The starting design was an antibody Fv modelled against GcvH, the glycine cleavage system H protein from an unclassified Caballeronia. All structures and binding outcomes here were computed, and none was measured. Residues are numbered sequentially along each chain, with binder residues marked heavy or light.

Target: MDFPQELRYTASHEWIRVEPDGIAAIGLTSHAGEALGDIVFVELPNVGADVTAGLACALVESVKAASDIYAPLTGKVTAINETVKNSPDTMMEAPYENWLFKISFDGEQQLAPLLSADDYAHGLE

Starting design: VH: QVQLQQSGPEDVKPGASVKISCKASGYSITSDIHLWNWVKQSPGKGLEWLAHIFLFTQPIYNPSLKSRATLTVDKSSSTVYLELRSLTSEDSSVYYCAREVIPNFTNIEQYWGQGTTVTVSS VL: DIVMTQTPSSLPVSLGDQASISCRSSQSLQNSIIKSQLEWYLQKPGQSPKLLIYKASNRLSGVPDRFSGSGSGTDFTLKISRVEAEDLGIYYCFQRFSVPLTFGAGTKLELK

This is the structural model for those sequences.
Amino acid sequence: MDFPQELRYTASHEWIRVEPDGIAAIGLTSHAGEALGDIVFVELPNVGADVTAGLACALVESVKAASDIYAPLTGKVTAINETVKNSPDTMMEAPYENWLFKISFDGEQQLAPLLSADDYAHGLE
Amino acid sequence: QVQLQQSGPEDVKPGASVKISCKASGYSITSDIHLWNWVKQSPGKGLEWLAHIFLFTQPIYNPSLKSRATLTVDKSSSTVYLELRSLTSEDSSVYYCAREVIPNFTNIEQYWGQGTTVTVSS
Amino acid sequence: DIVMTQTPSSLPVSLGDQASISCRSSQSLQNSIIKSQLEWYLQKPGQSPKLLIYKASNRLSGVPDRFSGSGSGTDFTLKISRVEAEDLGIYYCFQRFSVPLTFGAGTKLELK
Repeated sequence: MDFPQELRYTASHEWIRVEPDGIAAIGLTSHAGEALGDIVFVELPNVGADVTAGLACALVESVKAASDIYAPLTGKVTAINETVKNSPDTMMEAPYENWLFKISFDGEQQLAPLLSADDYAHGLE
Repeated sequence: QVQLQQSGPEDVKPGASVKISCKASGYSITSDIHLWNWVKQSPGKGLEWLAHIFLFTQPIYNPSLKSRATLTVDKSSSTVYLELRSLTSEDSSVYYCAREVIPNFTNIEQYWGQGTTVTVSS
Repeated sequence: DIVMTQTPSSLPVSLGDQASISCRSSQSLQNSIIKSQLEWYLQKPGQSPKLLIYKASNRLSGVPDRFSGSGSGTDFTLKISRVEAEDLGIYYCFQRFSVPLTFGAGTKLELK
């Protein structure tokens, strides 16, 4: 399986990279990219916006469908990836380099339930 | 097909705790499981959202629970639990679990448990 | 908290009538990023609630096409083009835009 071992994952096909100072970078897995097909548009949250785990915070549109991106953590958006916003069709060329947005989050206990790469891959069968 | 089976009715005294289970049974596409909700319905009243969890994330609670609730997951048995503590007569209600699945990022499927009646009486 | 106001509280109909149920939220259920986070549910007597419409206008698979949702922002409508006996029950709108998630008080669709 081609899921980076250093990342954490959700059942909704987001990956999380934990960075210094309580920051998490959020992206979509290669599996999400396969399910979506050719991506034509993304809407990313505004910097400074609050996000809540399990609520929609971003939008991805492909030639097949529009899909909400659900926040994997509760926190505040600190950055968006302008390159992905401006060139969404290239997002899945390197899905684990092309983060979508970053969240400042409180409490490392939010990370404990997240999936390892092996557990995420196992759930895909 | 996926079905949700909730634990049976509870008849308890004020100040007690209950732990309601919600078990998914039947065929389940675990890679598509996204969200579990708990909803309360008091007699003759509408619906009140209590909590949700993405599987493997932190649960989010309605502040109206005043920290009296704990939502936990047993992933080996595909069971979600709602524990309610310090019960009062206002907690007498039917409690529903619901599971939302988004297969292949295109469509939502939603499944509801049958409800668990909790009666708090002195 | 986002208050969800449904009107009417009771809607008597004859079978075959068109029915229209209104839901108004105290705040927008969308922003420049995400679309309206509004759902419609039906609860029949003795049953669990059942999702009909999500994101204001999308019918869940298996929901008859006589059901349609419309609206955006704060004002939403559920329409039933020709009421059938199986459509009777209590309809709820529900917002998933911010915590706490909240339901409307319900609209009872009942025979005259």

Heavy CDR-H2 lay along the target's Thr52–Gly54 loop and reached Tyr70, Gln109, Gln110 and Pro113. From CDR-H3, heavy Phe105 nestled against the target's His13, Ala32, Ala35, Leu36 and Ser67, while CDR-H1 made hydrogen bonds to His13 and Gly123. Light CDR-L1 covered the target's Glu43–Pro45 and Ala56–Ala58, and light Lys55 formed a salt bridge with its Asp68.

## Round 1: heavy Ile33→Ala

Our model suggested that heavy Ile33→Ala enhanced recognition of the target. In CDR-H1, isoleucine had only grazed the target's Ala11, whereas alanine settled against both Ala11 and Ser12. A smaller side chain making fuller contact suggests that the branched one had been holding the two loops apart. The edit was carried forward.

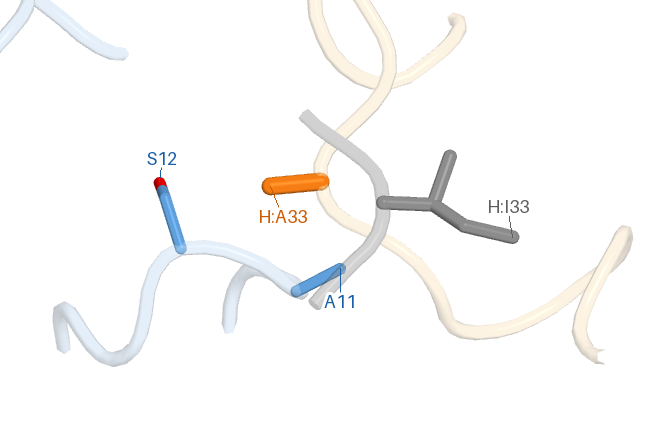
Heavy Ile33→Ala beside Ala11 and Ser12, with the old side chain gray, the new one orange and target residues blue. Here and below, any dashes link polar atoms that lie close in one sampled model; the discussion ignores those that don't recur across predictions.

## Round 2: heavy Ala33→Leu

With heavy Ala33→Leu, the binder was expected to bind far less tightly. Leucine kept the target's Ala11 but exchanged Ser12 for His13. Since both leucine and isoleucine fared worse than alanine, this spot probably had little room for a bulky hydrocarbon. Alanine stayed.

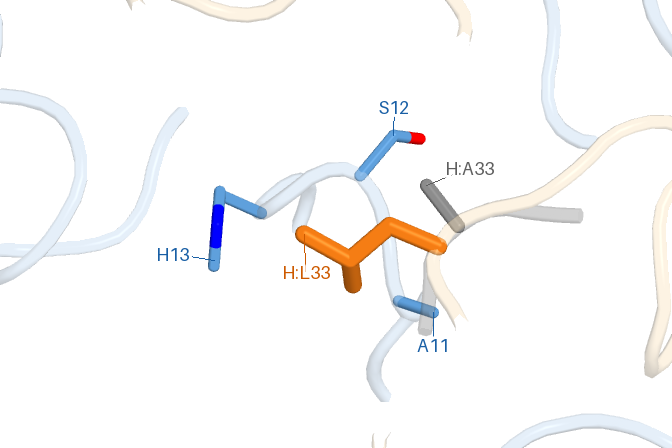
Heavy Ala33→Leu with the target's Ala11, Ser12 and His13.

## Round 3: heavy Thr57→Tyr

We evaluated heavy Thr57→Tyr, and this binder was predicted to bind much more weakly than the running best. The CDR-H2 threonine had brushed the target's Ala53, Pro72, Gln110, Pro113 and Leu114. With tyrosine, no reliable pose emerged. A residue with neighbors on so many sides may have no space for a ring, so threonine remained.

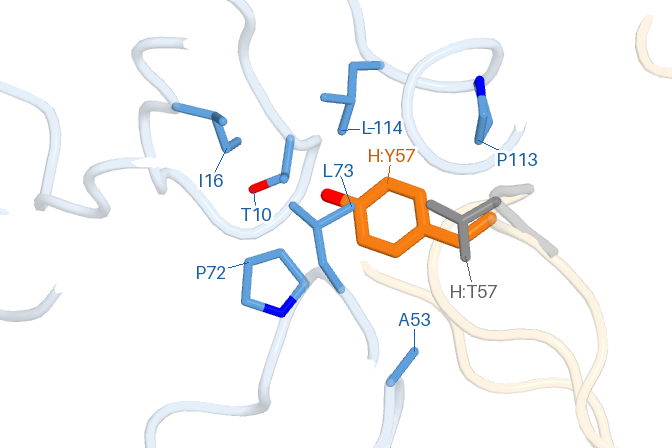
Heavy Thr57→Tyr among target residues including Ala53, Pro72, Pro113 and Leu114.

## Round 4: light Val99→Asp

Light Val99→Asp, compared with the running best, produced far looser predicted binding. Valine, in CDR-L3, had lightly touched the target's Thr52 and Leu55, and the aspartate variant could not be placed with confidence. A carboxylate gives up favorable hydration when pressed against a leucine, which may explain the loss. Valine was retained.

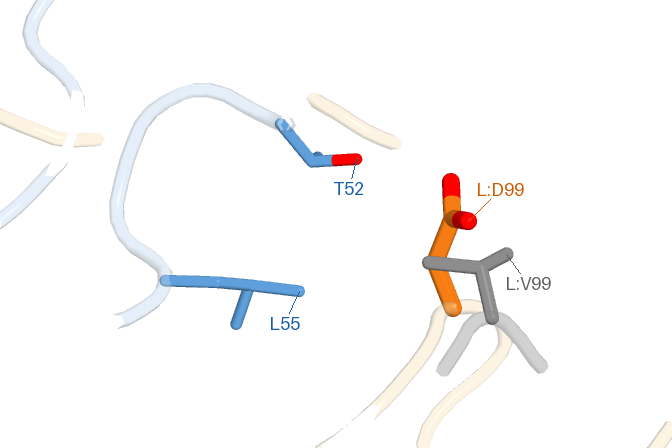
Light Val99→Asp near the target's Thr52 and Leu55.

## Round 5: heavy Phe54→Lys

For the heavy Phe54→Lys variant, we expected binding to be much weaker than the running best's. The CDR-H2 phenylalanine had bridged the target's Ala53–Gly54 and Tyr70–Pro72 segments. Lysine left the binding pose uncertain. Glycine, alanine and proline offer surfaces that suit a flat ring, and a flexible, charged chain was probably a poor substitute. The edit was dropped.

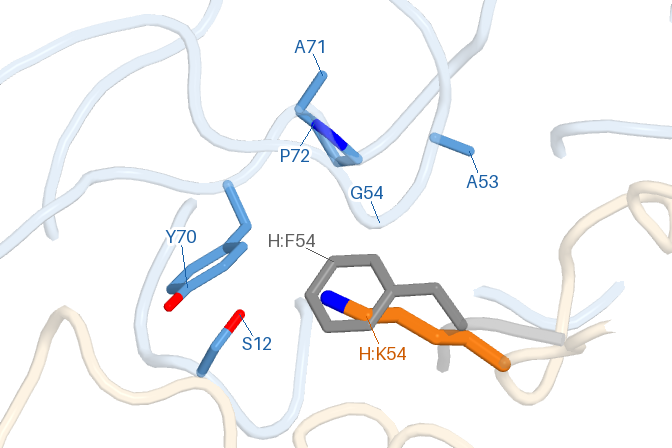
Heavy Phe54→Lys, laid onto the earlier design's pose, with target residues including Gly54, Tyr70 and Pro72.

## Round 6: light Ile33→Phe

The model suggested that light Ile33→Phe improved recognition of the target. This CDR-L1 position already rested on the target's Glu43, Leu44 and Pro45, and phenylalanine extended the contact to Asn46 and Cys57. Neighboring light Ile34 lost its hold on Ala58, but the ring's broader coverage apparently outweighed that. The variant became the running best.

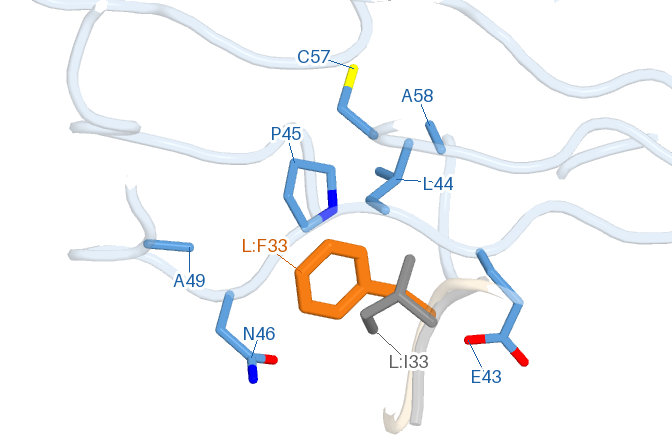
Light Ile33→Phe with target residues including Glu43, Leu44, Pro45, Asn46 and Cys57.

## Round 7: heavy Gln58→Tyr

With heavy Gln58→Tyr, the binder was expected to bind less tightly. In the running best, this CDR-H2 glutamine only skimmed the target's Gln110, while tyrosine leaned on both Gln109 and Gln110 in their helix. The added contact brought no benefit, and the contacts alone did not explain why. Glutamine stayed.

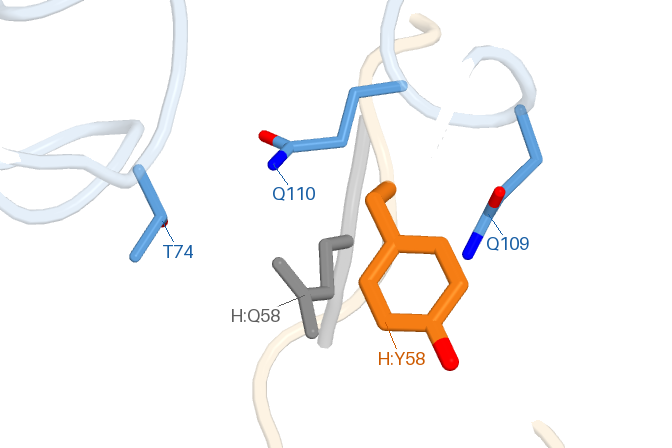
Heavy Gln58→Tyr near the target's Thr74, Gln109 and Gln110.

## Round 8: light Arg96→Ile

We tested light Arg96→Ile, and this binder was computed to bind far more weakly than the running best. The CDR-L3 arginine had made only glancing contact with the target's Gly54, Leu55 and Tyr70, yet isoleucine yielded no dependable pose. Such faint contacts hardly accounted for the loss. Arginine, which was kept, may have helped support the binder's own loops.

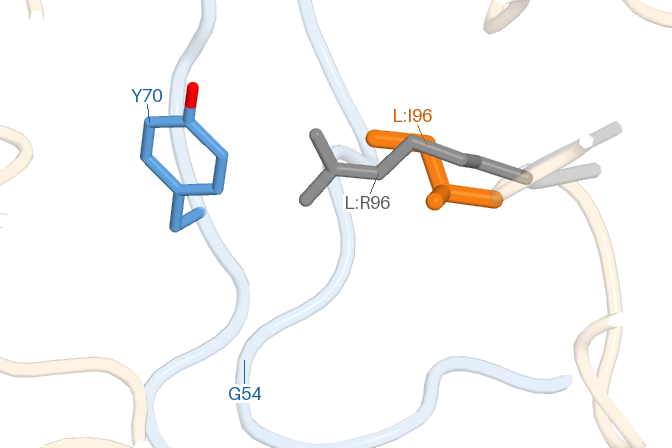
Light Arg96→Ile near the target's Gly54 and Tyr70.

## Round 9: heavy Leu55→Glu

Heavy Leu55→Glu, set against the running best, gave roughly equivalent predicted binding. The CDR-H2 leucine had lain against the target's Thr10 and Pro72. Glutamate kept Thr10, gave up Pro72 and formed a hydrogen bond to the backbone of Ala11. The polar gain may have offset the lost packing, but with no clear advantage, leucine remained.

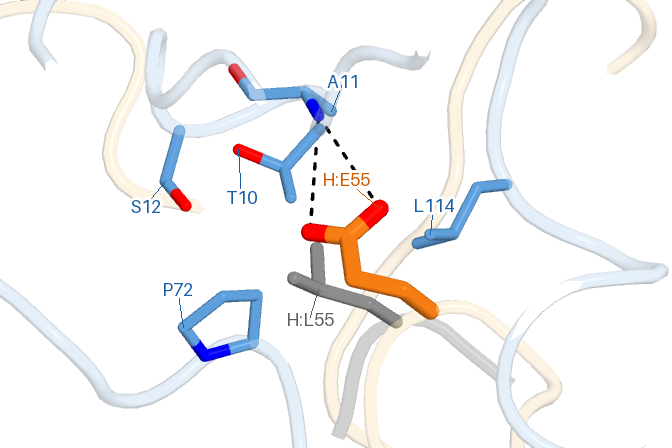
Heavy Leu55→Glu with target residues including Thr10, Ala11 and Pro72.

## Round 10: heavy Leu55→Val

For heavy Leu55→Val, we expected weaker binding than the running best's. Like glutamate, valine held on to the target's Thr10 and lost Pro72, but it offered no hydrogen bond in return. Reach therefore seemed to matter more than hydrophobicity here, and the edit was set aside.

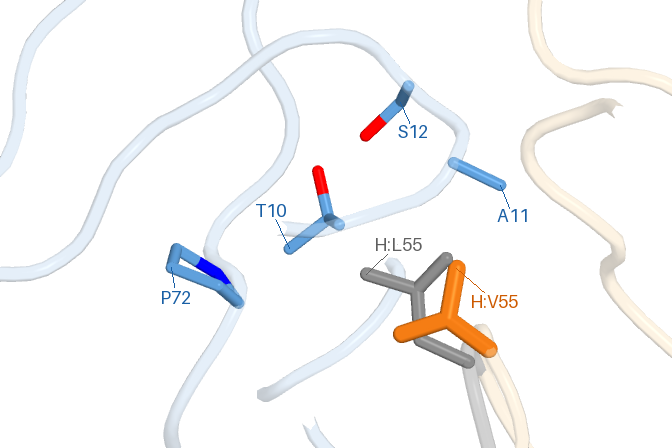
Heavy Leu55→Val beside the target's Thr10, Ala11, Ser12 and Pro72.

## Round 11: heavy Thr57→Phe

Our model indicated that heavy Thr57→Phe severely hindered recognition of the target. Threonine now rested on the target's Pro113, as did phenylalanine, so the changes lay elsewhere. Light Ser32 gained a hydrogen bond to Asn46, but heavy His52 lost its packing against Gly54, and light Leu101 came away from the target's Leu55.

Together with the tyrosine result, this suggested that a ring here pushed the binder out of its seat. Threonine stayed.

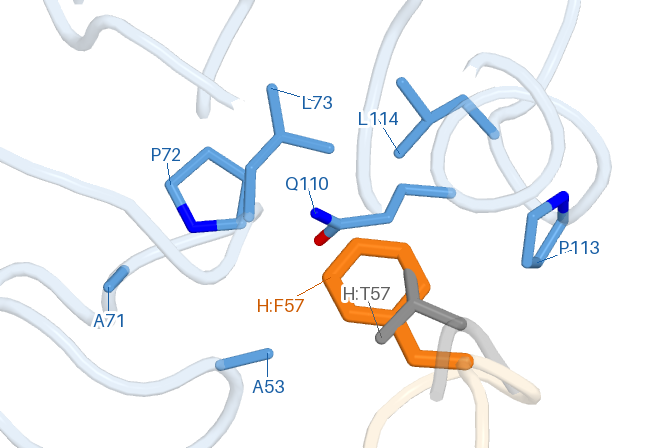
Heavy Thr57→Phe among target residues including Ala53, Pro72, Gln110 and Pro113.

## Round 12: heavy His52→Thr

With heavy His52→Thr, the binder was expected to bind much less tightly. The CDR-H2 histidine had hydrogen-bonded to the backbone of the target's Ala53 while lying against Gly54 and Leu55. Threonine made no lasting contact, presumably because it was too short.

Heavy Leu55 picked up the target's Ala11, but light Leu101 again parted from the target's Leu55. Histidine appeared to help position both chains on this loop, and it was retained.

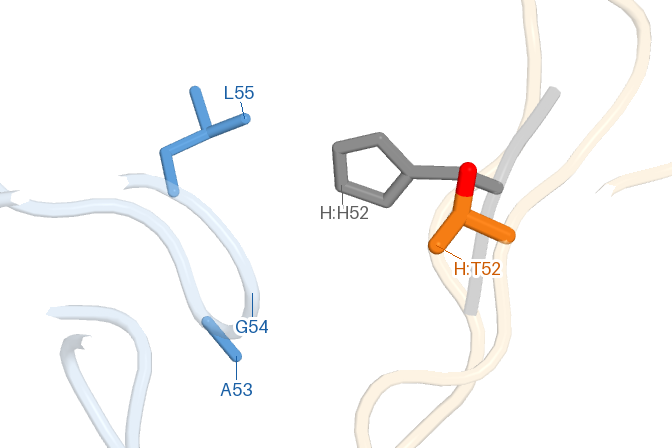
Heavy His52→Thr with the target's Ala53, Gly54 and Leu55.

## Round 13: light Ile34→Val

We evaluated light Ile34→Val, and this binder was predicted to bind more strongly than the running best. Both residues sat against the target's Ala56 and Cys57, so the contacts did not reveal the reason. Trimming a methyl group may have eased crowding in CDR-L1 next to light Phe33. Valine was carried forward.

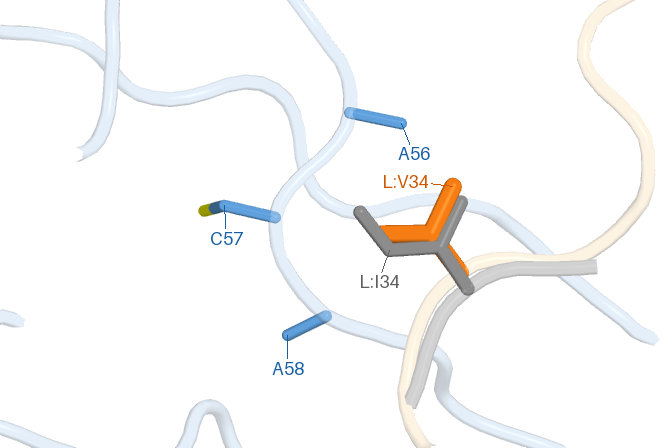
Light Ile34→Val beside the target's Ala56, Cys57 and Ala58.

## Round 14: heavy Gln58→Tyr

Heavy Gln58→Tyr, compared with the updated running best, produced looser predicted binding. This time glutamine sat against the target's Gln110, and tyrosine traded that contact for Gln109. Tyrosine had now fallen short in both backgrounds, perhaps because a flexible amide suited this polar helix better than a rigid ring. Glutamine remained.

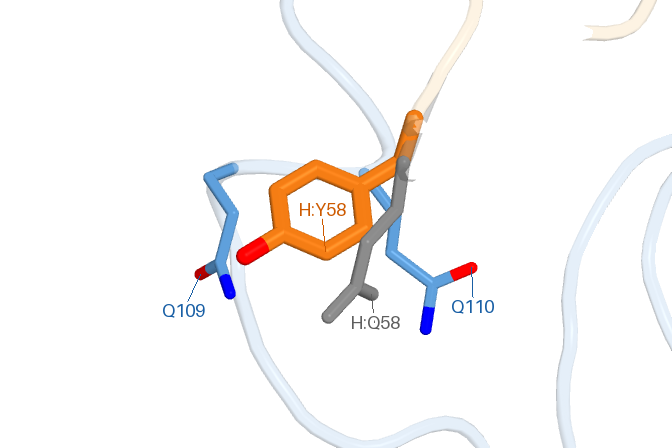
Heavy Gln58→Tyr with the target's Gln109 and Gln110.

## Round 15: heavy Phe54→Trp

For heavy Phe54→Trp, we expected binding about on par with the running best's. Tryptophan preserved the contacts with the target's Ala53, Gly54 and Tyr70, added Ser12, and hydrogen-bonded to the backbone of Ala71, while losing packing on Ala71 and Pro72. Elsewhere, heavy Thr57 gained contact with Pro113, and light Phe33 with Ala49.

These exchanges seemed to cancel. Given the lysine result, an aromatic face appeared to matter more than its exact size. Phenylalanine stayed.

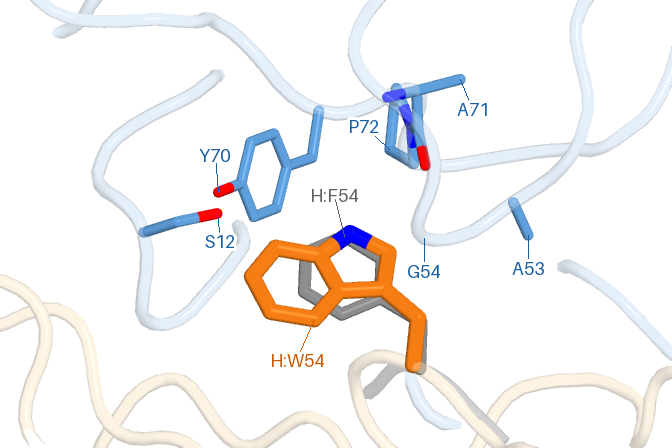
Heavy Phe54→Trp with the target's Ser12, Ala53, Gly54, Tyr70, Ala71 and Pro72.

## Round 16: light Phe33→Leu

The model suggested that light Phe33→Leu greatly impaired recognition of the target. Phenylalanine had spanned the target's Glu43–Asn46 and Cys57, and leucine gave no trustworthy pose. The ring probably covered this patch best, although its absence alone could not explain so large a loss, since isoleucine had supported a pose earlier. Phenylalanine was kept.

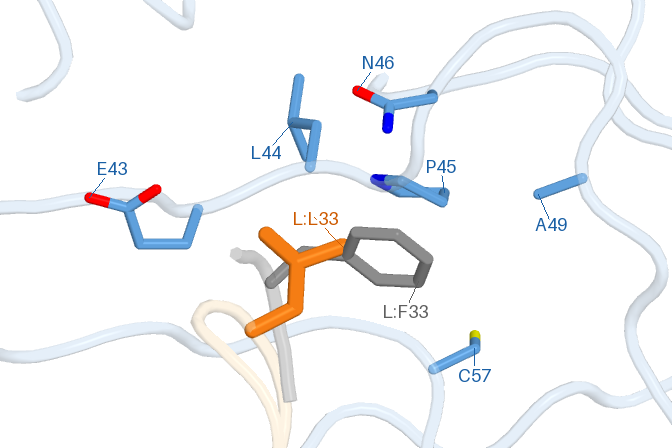
Light Phe33→Leu with target residues including Glu43, Leu44, Pro45, Asn46 and Cys57.

## What the target wants

The best design came from round 13 and carried heavy Ile33→Ala and light Ile33→Phe/Ile34→Val. It had a confidently modelled interface and was predicted to bind far better than the start.

Final design: VH: QVQLQQSGPEDVKPGASVKISCKASGYSITSDAHLWNWVKQSPGKGLEWLAHIFLFTQPIYNPSLKSRATLTVDKSSSTVYLELRSLTSEDSSVYYCAREVIPNFTNIEQYWGQGTTVTVSS VL: DIVMTQTPSSLPVSLGDQASISCRSSQSLQNSFVKSQLEWYLQKPGQSPKLLIYKASNRLSGVPDRFSGSGSGTDFTLKISRVEAEDLGIYYCFQRFSVPLTFGAGTKLELK

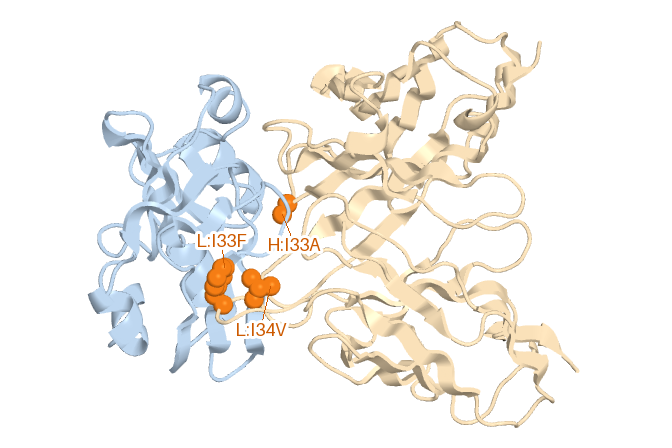
The whole final complex, with the target pale blue, the binder pale orange and side chains that differ from the start as orange spheres.

The predictions favored a close fit around the target's Ala53–Leu55 loop and Tyr70. That meant histidine at heavy 52 to reach the loop's backbone and an aromatic ring at heavy 54. They also favored phenylalanine at light 33 over the target's Glu43–Asn46, valine beside it at light 34, and a small alanine at heavy 33 against Ala11 and Ser12. Heavy 55 accepted leucine or glutamate, and heavy 58 preferred glutamine to tyrosine.

Heavy Ile102 on the target's Tyr70, heavy Phe105 among its His13, Ala32, Leu36 and Ser67, and light Gln37 and Lys55 at its Asp68 also carried the final interface, though none was varied.

The predictions argued against bulk at heavy 33, rings at heavy 57, shorter side chains at heavy 52 and 55, lysine at heavy 54, leucine at light 33, isoleucine at light 96 and aspartate at light 99. Even residues that scarcely touched the target could be costly to replace, and the favored side chains were those that appeared to fit their space while leaving the rest of the binder seated.